# A nanobody against a DinB-like protein from Ktedonobacter

A glutamate on a loop of the target, a DinB-like domain-containing protein from Ktedonobacter, meets an arginine, a tyrosine, a leucine and a proline of the starting nanobody. The structures and effects described here come from a structural model and remain unverified predictions.

Target sequence: MFDTTRKEYLLSLIQSEHARLEALLQPLSQQQMLQSGVAGSWSIKDILAHLTWWEQAMISEIVHGIELDPGLQGEPWSTERANALTVEAKRSTPLAAILSEFTNSYSQIVNMLESLEEKDLASAELFEHLANNTGRHYAEHRQMIESWLSL

Starting nanobody: QVQLQESGGGLVQAGGSLRLSCAASERTLSILAVGWFRQAPGREREFLAQIYWKSGNTYYAESVKDRTTISRDNAKNTVYLEMNNLNADDTGIYFCAARYFGGRPTVDGFSYWGQGTQVTVSS

Numbering runs sequentially along each chain, without an antibody scheme. The glutamate is the target's Glu67, and the site also includes helical residues such as Glu61, Ile62, Glu125 and Leu126. The binder reaches it with its three loops, CDR1, CDR2 and CDR3. Each design is made from the running best and compared with it.

## 1. S30I

The binder's Ser30, in CDR1, hydrogen-bonds to the target's Ser123. With S30I, predicted binding is far weaker, and the model finds no reliable placement for the nanobody. Isoleucine lacks the hydroxyl and adds branched bulk, either of which may be unwelcome at this polar contact.

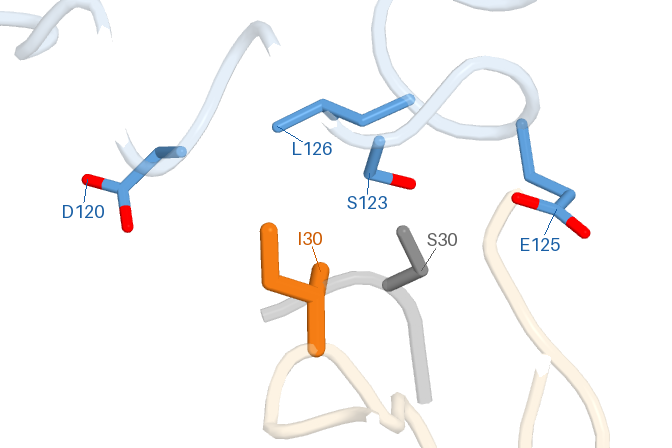
S30I beside the target's Asp120, Ser123, Glu125 and Leu126, with the old side chain gray, the new one orange and target residues blue. The close-ups each come from a single predicted structure, whose polar contacts are dashed; the discussion ignores those that don't recur across predictions.

## 2. L32H

Leu32 of CDR1 rests against the target's Glu61, Gly65 and Glu67. The L32H design ranks far worse, with no dependable binding pose. Despite the acidic neighbours, the position probably calls for nonpolar packing that a flat, polar imidazole cannot supply.

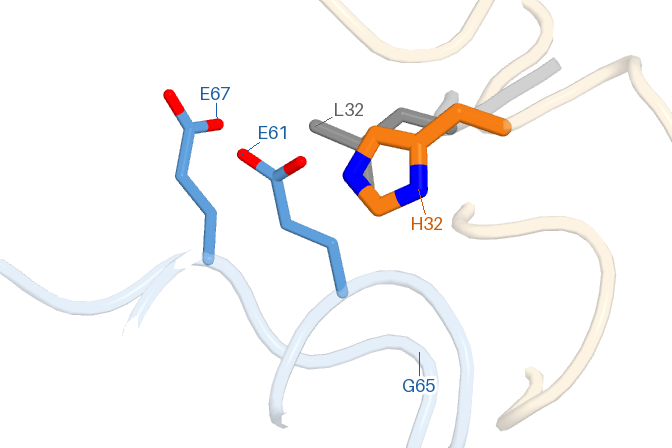
L32H with the target's Glu61, Gly65 and Glu67.

## 3. Y52I, K54Q, S55F and F101Y

In CDR2, Tyr52 hydrogen-bonds to and packs against the target's Glu67. Lys54 bonds to the target backbone at Ile62 and Val63 and lies along Val63 to Gly65, while Ser55 bonds to the Gly65 backbone. Phe101 of CDR3 sits among the target's Glu61, Ile62, Leu126 and His129.

With all four replaced, the design is predicted to bind far worse, and its position is uncertain. No single change can be blamed.

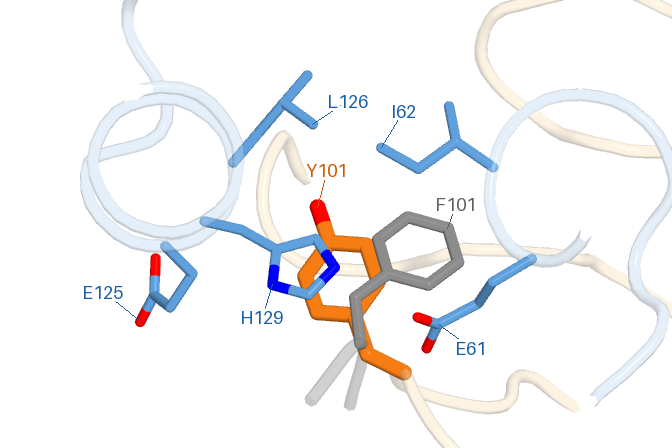
F101Y with the target's Glu61, Ile62, Glu125, Leu126 and His129.

## 4. R104S

Arg104 of CDR3 lies against the target's Trp77. Predicted affinity decreases sharply with R104S, and no convincing complex emerges. Serine is probably too short to cover the indole ring, and it gives up a positive charge at an acidic site.

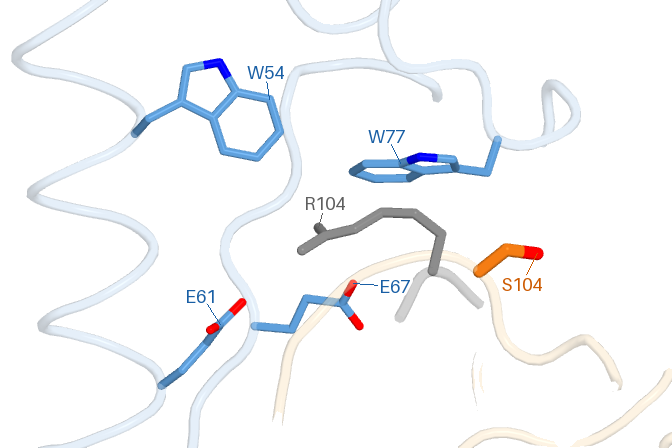
R104S with the target's Trp54, Glu61, Glu67 and Trp77.

## 5. Y100P

Tyr100 of CDR3 packs against the target's Glu125. The Y100P design ranks better and becomes the running best. Proline keeps that contact, and the binder's Tyr112 now also packs against Glu125. Proline may steady the loop, or its smaller ring may make room for Tyr112.

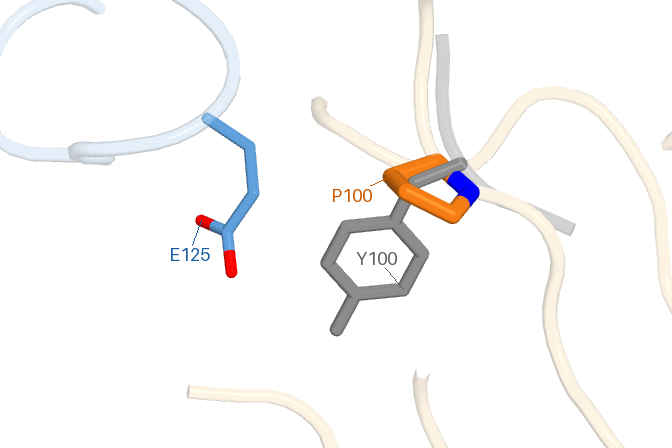
Y100P with the target's Glu125.

## 6. R27Q

Arg27 of CDR1 only brushes the target's Lys119, Ala122 and Ser123. R27Q leaves predicted binding about the same and is not kept. Glutamine makes no lasting contact, which suggests that the arginine's light touches contribute little.

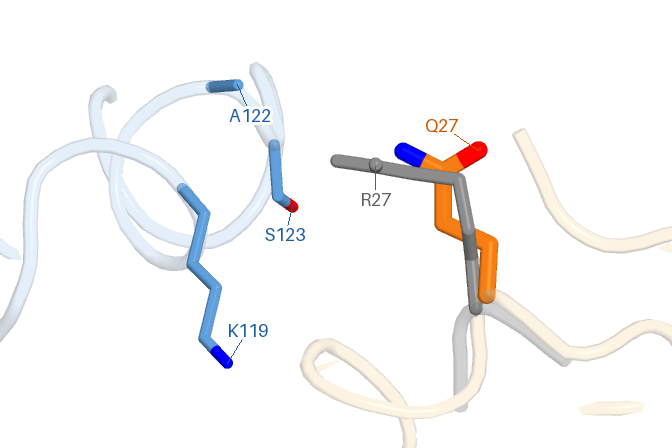
R27Q with the target's Lys119, Ala122 and Ser123.

## 7. L29F

Leu29 of CDR1 rests on the target's Asp120. Predicted affinity increases with L29F, which is carried forward. Phenylalanine keeps the contact and also reaches the target's Leu116 and Leu126, so it plausibly helps here by covering more nonpolar surface.

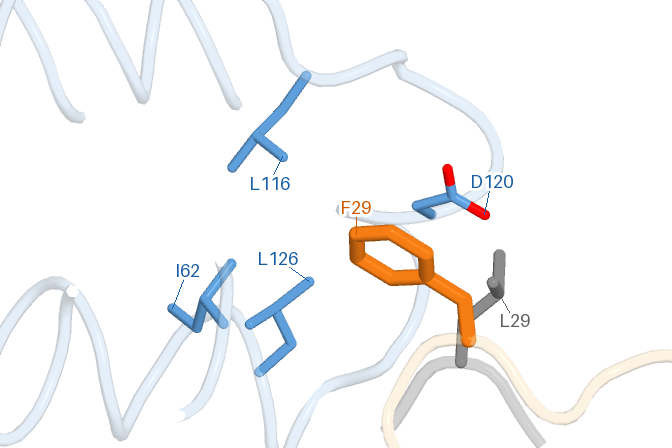
L29F with the target's Ile62, Leu116, Asp120 and Leu126.

## 8. Y52R

The binder's Tyr52 both packs against and hydrogen-bonds to the target's Glu67. Y52R is predicted to bind far worse, and the model cannot settle on a pose. Although arginine complements glutamate in charge, it may fail to reproduce the ring's fit, and the binder's Arg99 already pairs with that carboxylate.

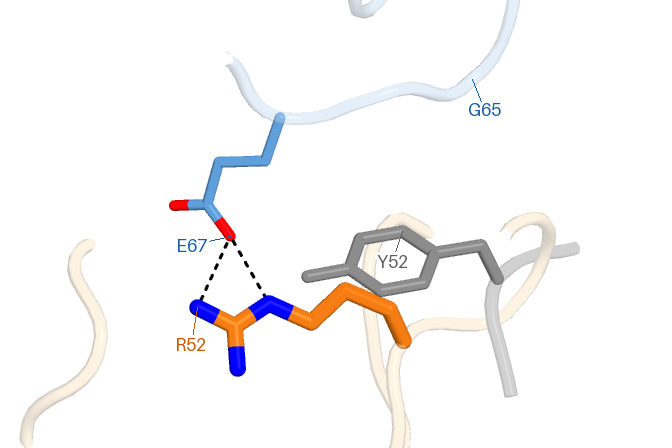
Y52R with the target's Gly65 and Glu67.

## 9. F101W

The binder's Phe101 nestles among the target's Glu61, Ile62, Leu126 and His129. The F101W design ranks far worse and has no trustworthy placement. The space probably fits a phenyl ring too closely to accept an indole.

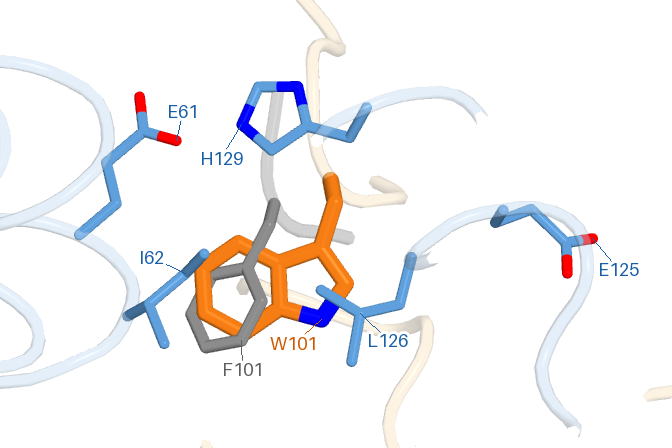
F101W with the target's Glu61, Ile62, Glu125, Leu126 and His129.

## 10. R99N

Arg99 of CDR3 forms a salt bridge with the target's Glu67. With R99N, predicted binding is much weaker and the docking becomes unreliable. Asparagine is shorter and neutral, so loss of the charge pair is the likely cause.

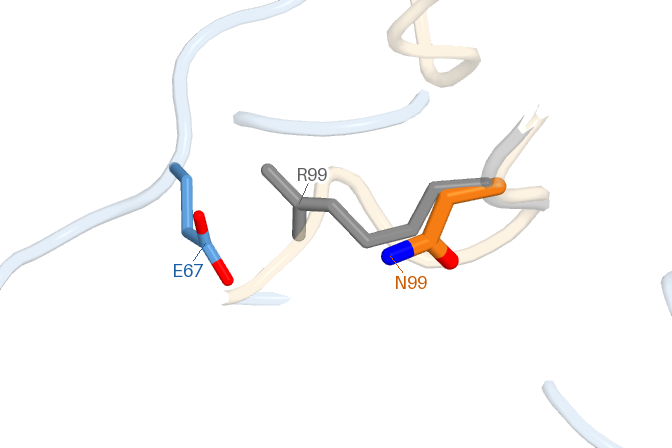
R99N, laid onto the earlier design's pose, with the target's Glu67.

## 11. R27A

In the running best, Arg27 of CDR1 hydrogen-bonds to the backbone of the target's Lys119. The R27A design ranks about the same and is set aside. Alanine has no steady contact, so this bond seems to be worth little, as is common where water can replace a partner.

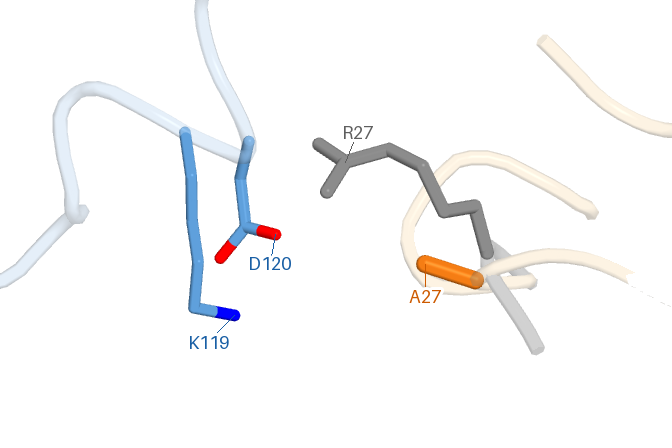
R27A with the target's Lys119 and Asp120.

## 12. R99G

R99G removes the binder side chain that forms the salt bridge to the target's Glu67. Predicted affinity decreases steeply, leaving no credible pose. Glycine may also loosen CDR3, but the similar result with asparagine points to a need for arginine's reach and charge.

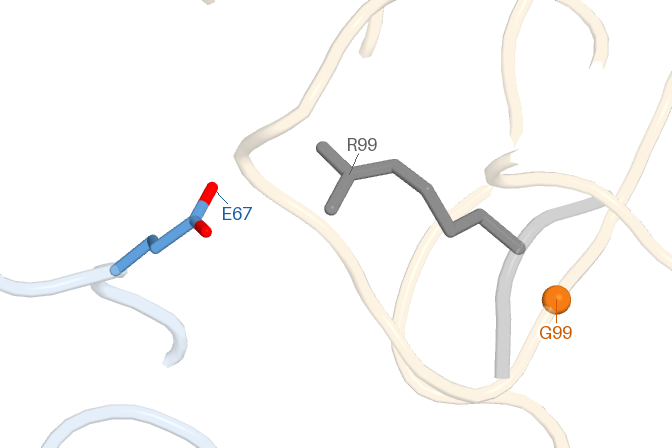
R99G with the target's Glu67.

## 13. S55N

Ser55 of CDR2 hydrogen-bonds to the backbone of the target's Gly65. The S55N design is predicted to bind better and becomes the running best. Asparagine merely grazes the target's Gly65 and Ile66, while the binder's Ser111 gains a hydrogen bond to the target's Glu125. The local contacts do not explain the gain, though a small shift of the whole nanobody might.

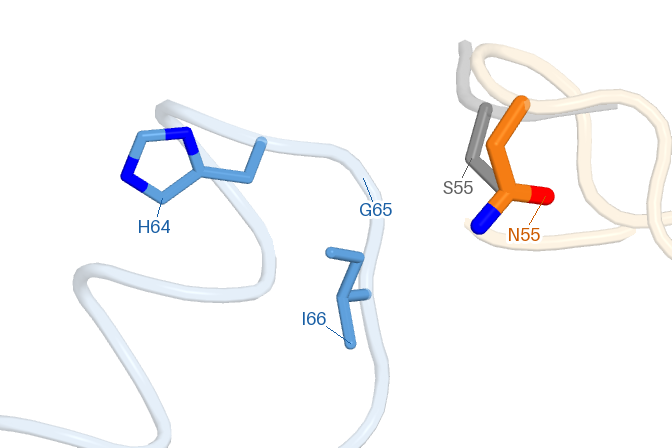
S55N with the target's His64, Gly65 and Ile66.

## 14. Y52F, K54P, R104Y and T106D

In CDR2, Tyr52 holds the target's Glu67, and Lys54 bonds to the Ile62 backbone and rests on Gly65. In CDR3, Arg104 packs against the target's Trp54 and Trp77, while Thr106 lightly touches Trp77.

Together these changes make predicted binding far weaker, with no well-defined complex. They remove hydrogen-bond donors and positive charges and add an acid near an acidic surface, but their separate effects are unknown.

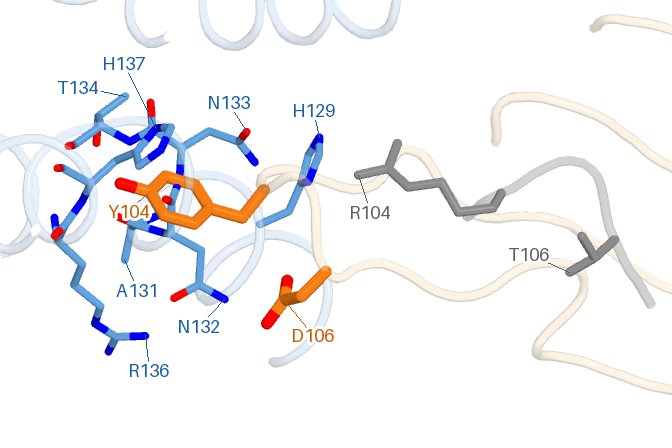
R104Y and T106D, laid onto the earlier design's pose, with target residues including His129, Asn132, Arg136 and His137.

## 15. R27Q

R27Q returns in the current running best, where the binder's Arg27 has no persistent target contact. The predicted result is essentially unchanged, and arginine stays. Glutamine makes no contact either, consistent with a peripheral position.

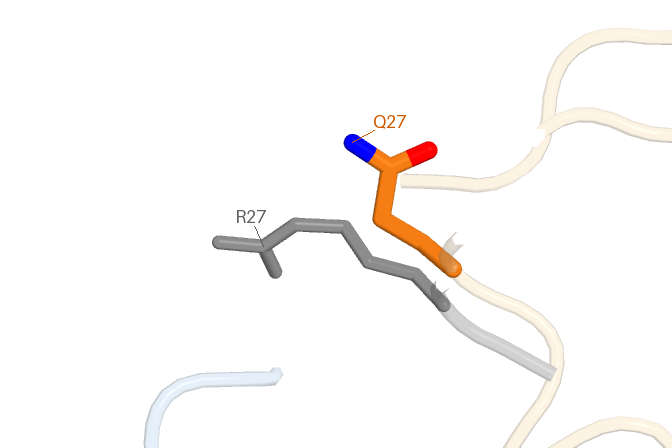
R27Q, with no target residue close enough to be drawn.

## 16. Y52I

Y52I, now alone, replaces the binder ring that packs against and hydrogen-bonds to the target's Glu67. The design ranks worse and is not kept. Isoleucine rests on the target's Gly65 instead. The binder's Lys54 gains packing on Val63 and its Asn55 bonds to the His64 and Gly65 backbone, while its Pro105 loses contact with the target's Trp77. The new contacts apparently cannot replace tyrosine's hold on Glu67.

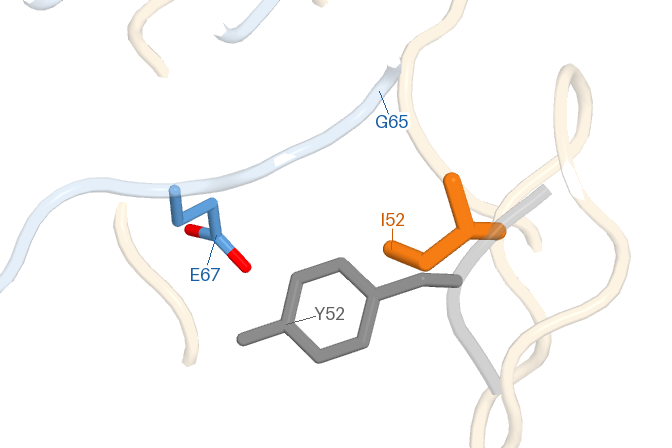
Y52I with the target's Gly65 and Glu67.

## 17. R27Q, F29A, N57S and G103R

The binder's Arg27 and Asn57 (CDR2) have no steady target contacts. Its Phe29 packs against the target's Leu116, Asp120 and Leu126, and its Gly103 (CDR3) just touches Glu67.

With all four changes, predicted binding is stronger, and the design becomes the running best. Ala29 touches only Asp120, and Gln27, Ser57 and Arg103 make no lasting contacts. The binder's Ser30 now hydrogen-bonds to Glu125 and packs against it and Leu126, while its Pro105 and Ser111 lose their contacts with Trp77 and Glu125 respectively. CDR1 may have resettled, and Arg103 may attract the acidic surface from a distance, but no single change can be credited.

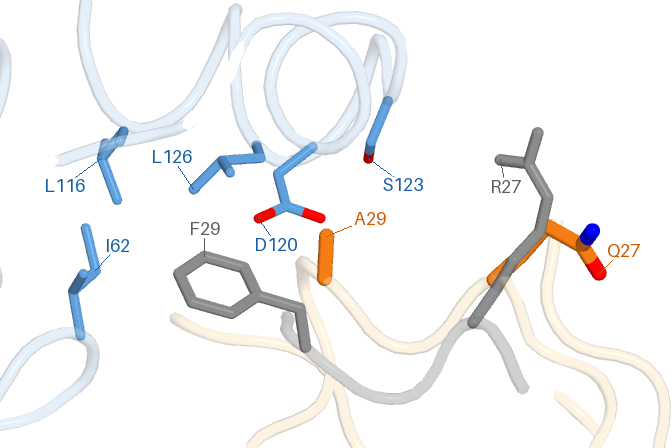
F29A and R27Q with the target's Ile62, Leu116, Asp120, Ser123 and Leu126.

## What the predictions favor

Design 17 is the best overall. It carries R27Q, F29A (after L29F), S55N, N57S, Y100P and G103R, and ranks far better than the start, with a confidently modelled interface.

Final nanobody: QVQLQESGGGLVQAGGSLRLSCAASEQTASILAVGWFRQAPGREREFLAQIYWKNGSTYYAESVKDRTTISRDNAKNTVYLEMNNLNADDTGIYFCAARPFGRRPTVDGFSYWGQGTQVTVSS

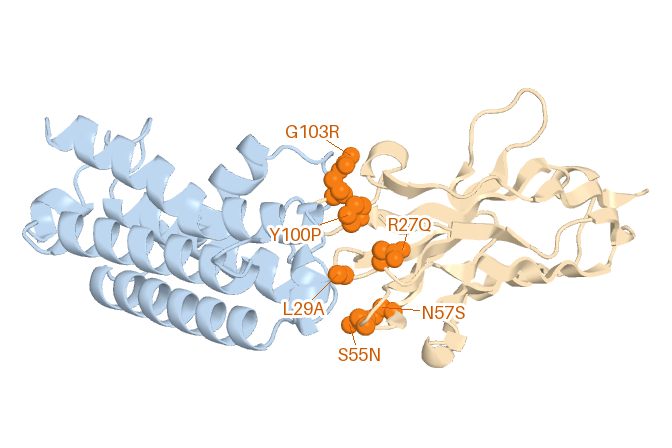
The final complex, with the target pale blue, the binder pale orange and side chains that differ from the start as orange spheres.

The predictions favor holding the target's Glu67 with a salt bridge from the binder's Arg99, a hydroxyl-bearing ring at Tyr52 and nonpolar packing from Leu32. Phe101 fills the space by the target's Ile62, Leu126 and His129. Arg104 covers the target's Trp77 and, in the final model, forms a salt bridge with Glu61, which also bonds to the backbone of the binder's Gly102.

The target's Glu125 is met by hydroxyls from the binder's Ser30 and Tyr112 and by packing from Pro100. In CDR2, Lys54 bonds to the target backbone, though it is never changed alone, and asparagine is preferred to serine at 55. Binder position 27 is tolerant, and position 29 accepts a large or small nonpolar side chain, depending on the accompanying changes.

The changes to avoid in the binder are shortening and neutralizing Arg99 or Arg104, enlarging Phe101, replacing Tyr52, and putting branched nonpolar bulk at 30 or a polar ring at 32.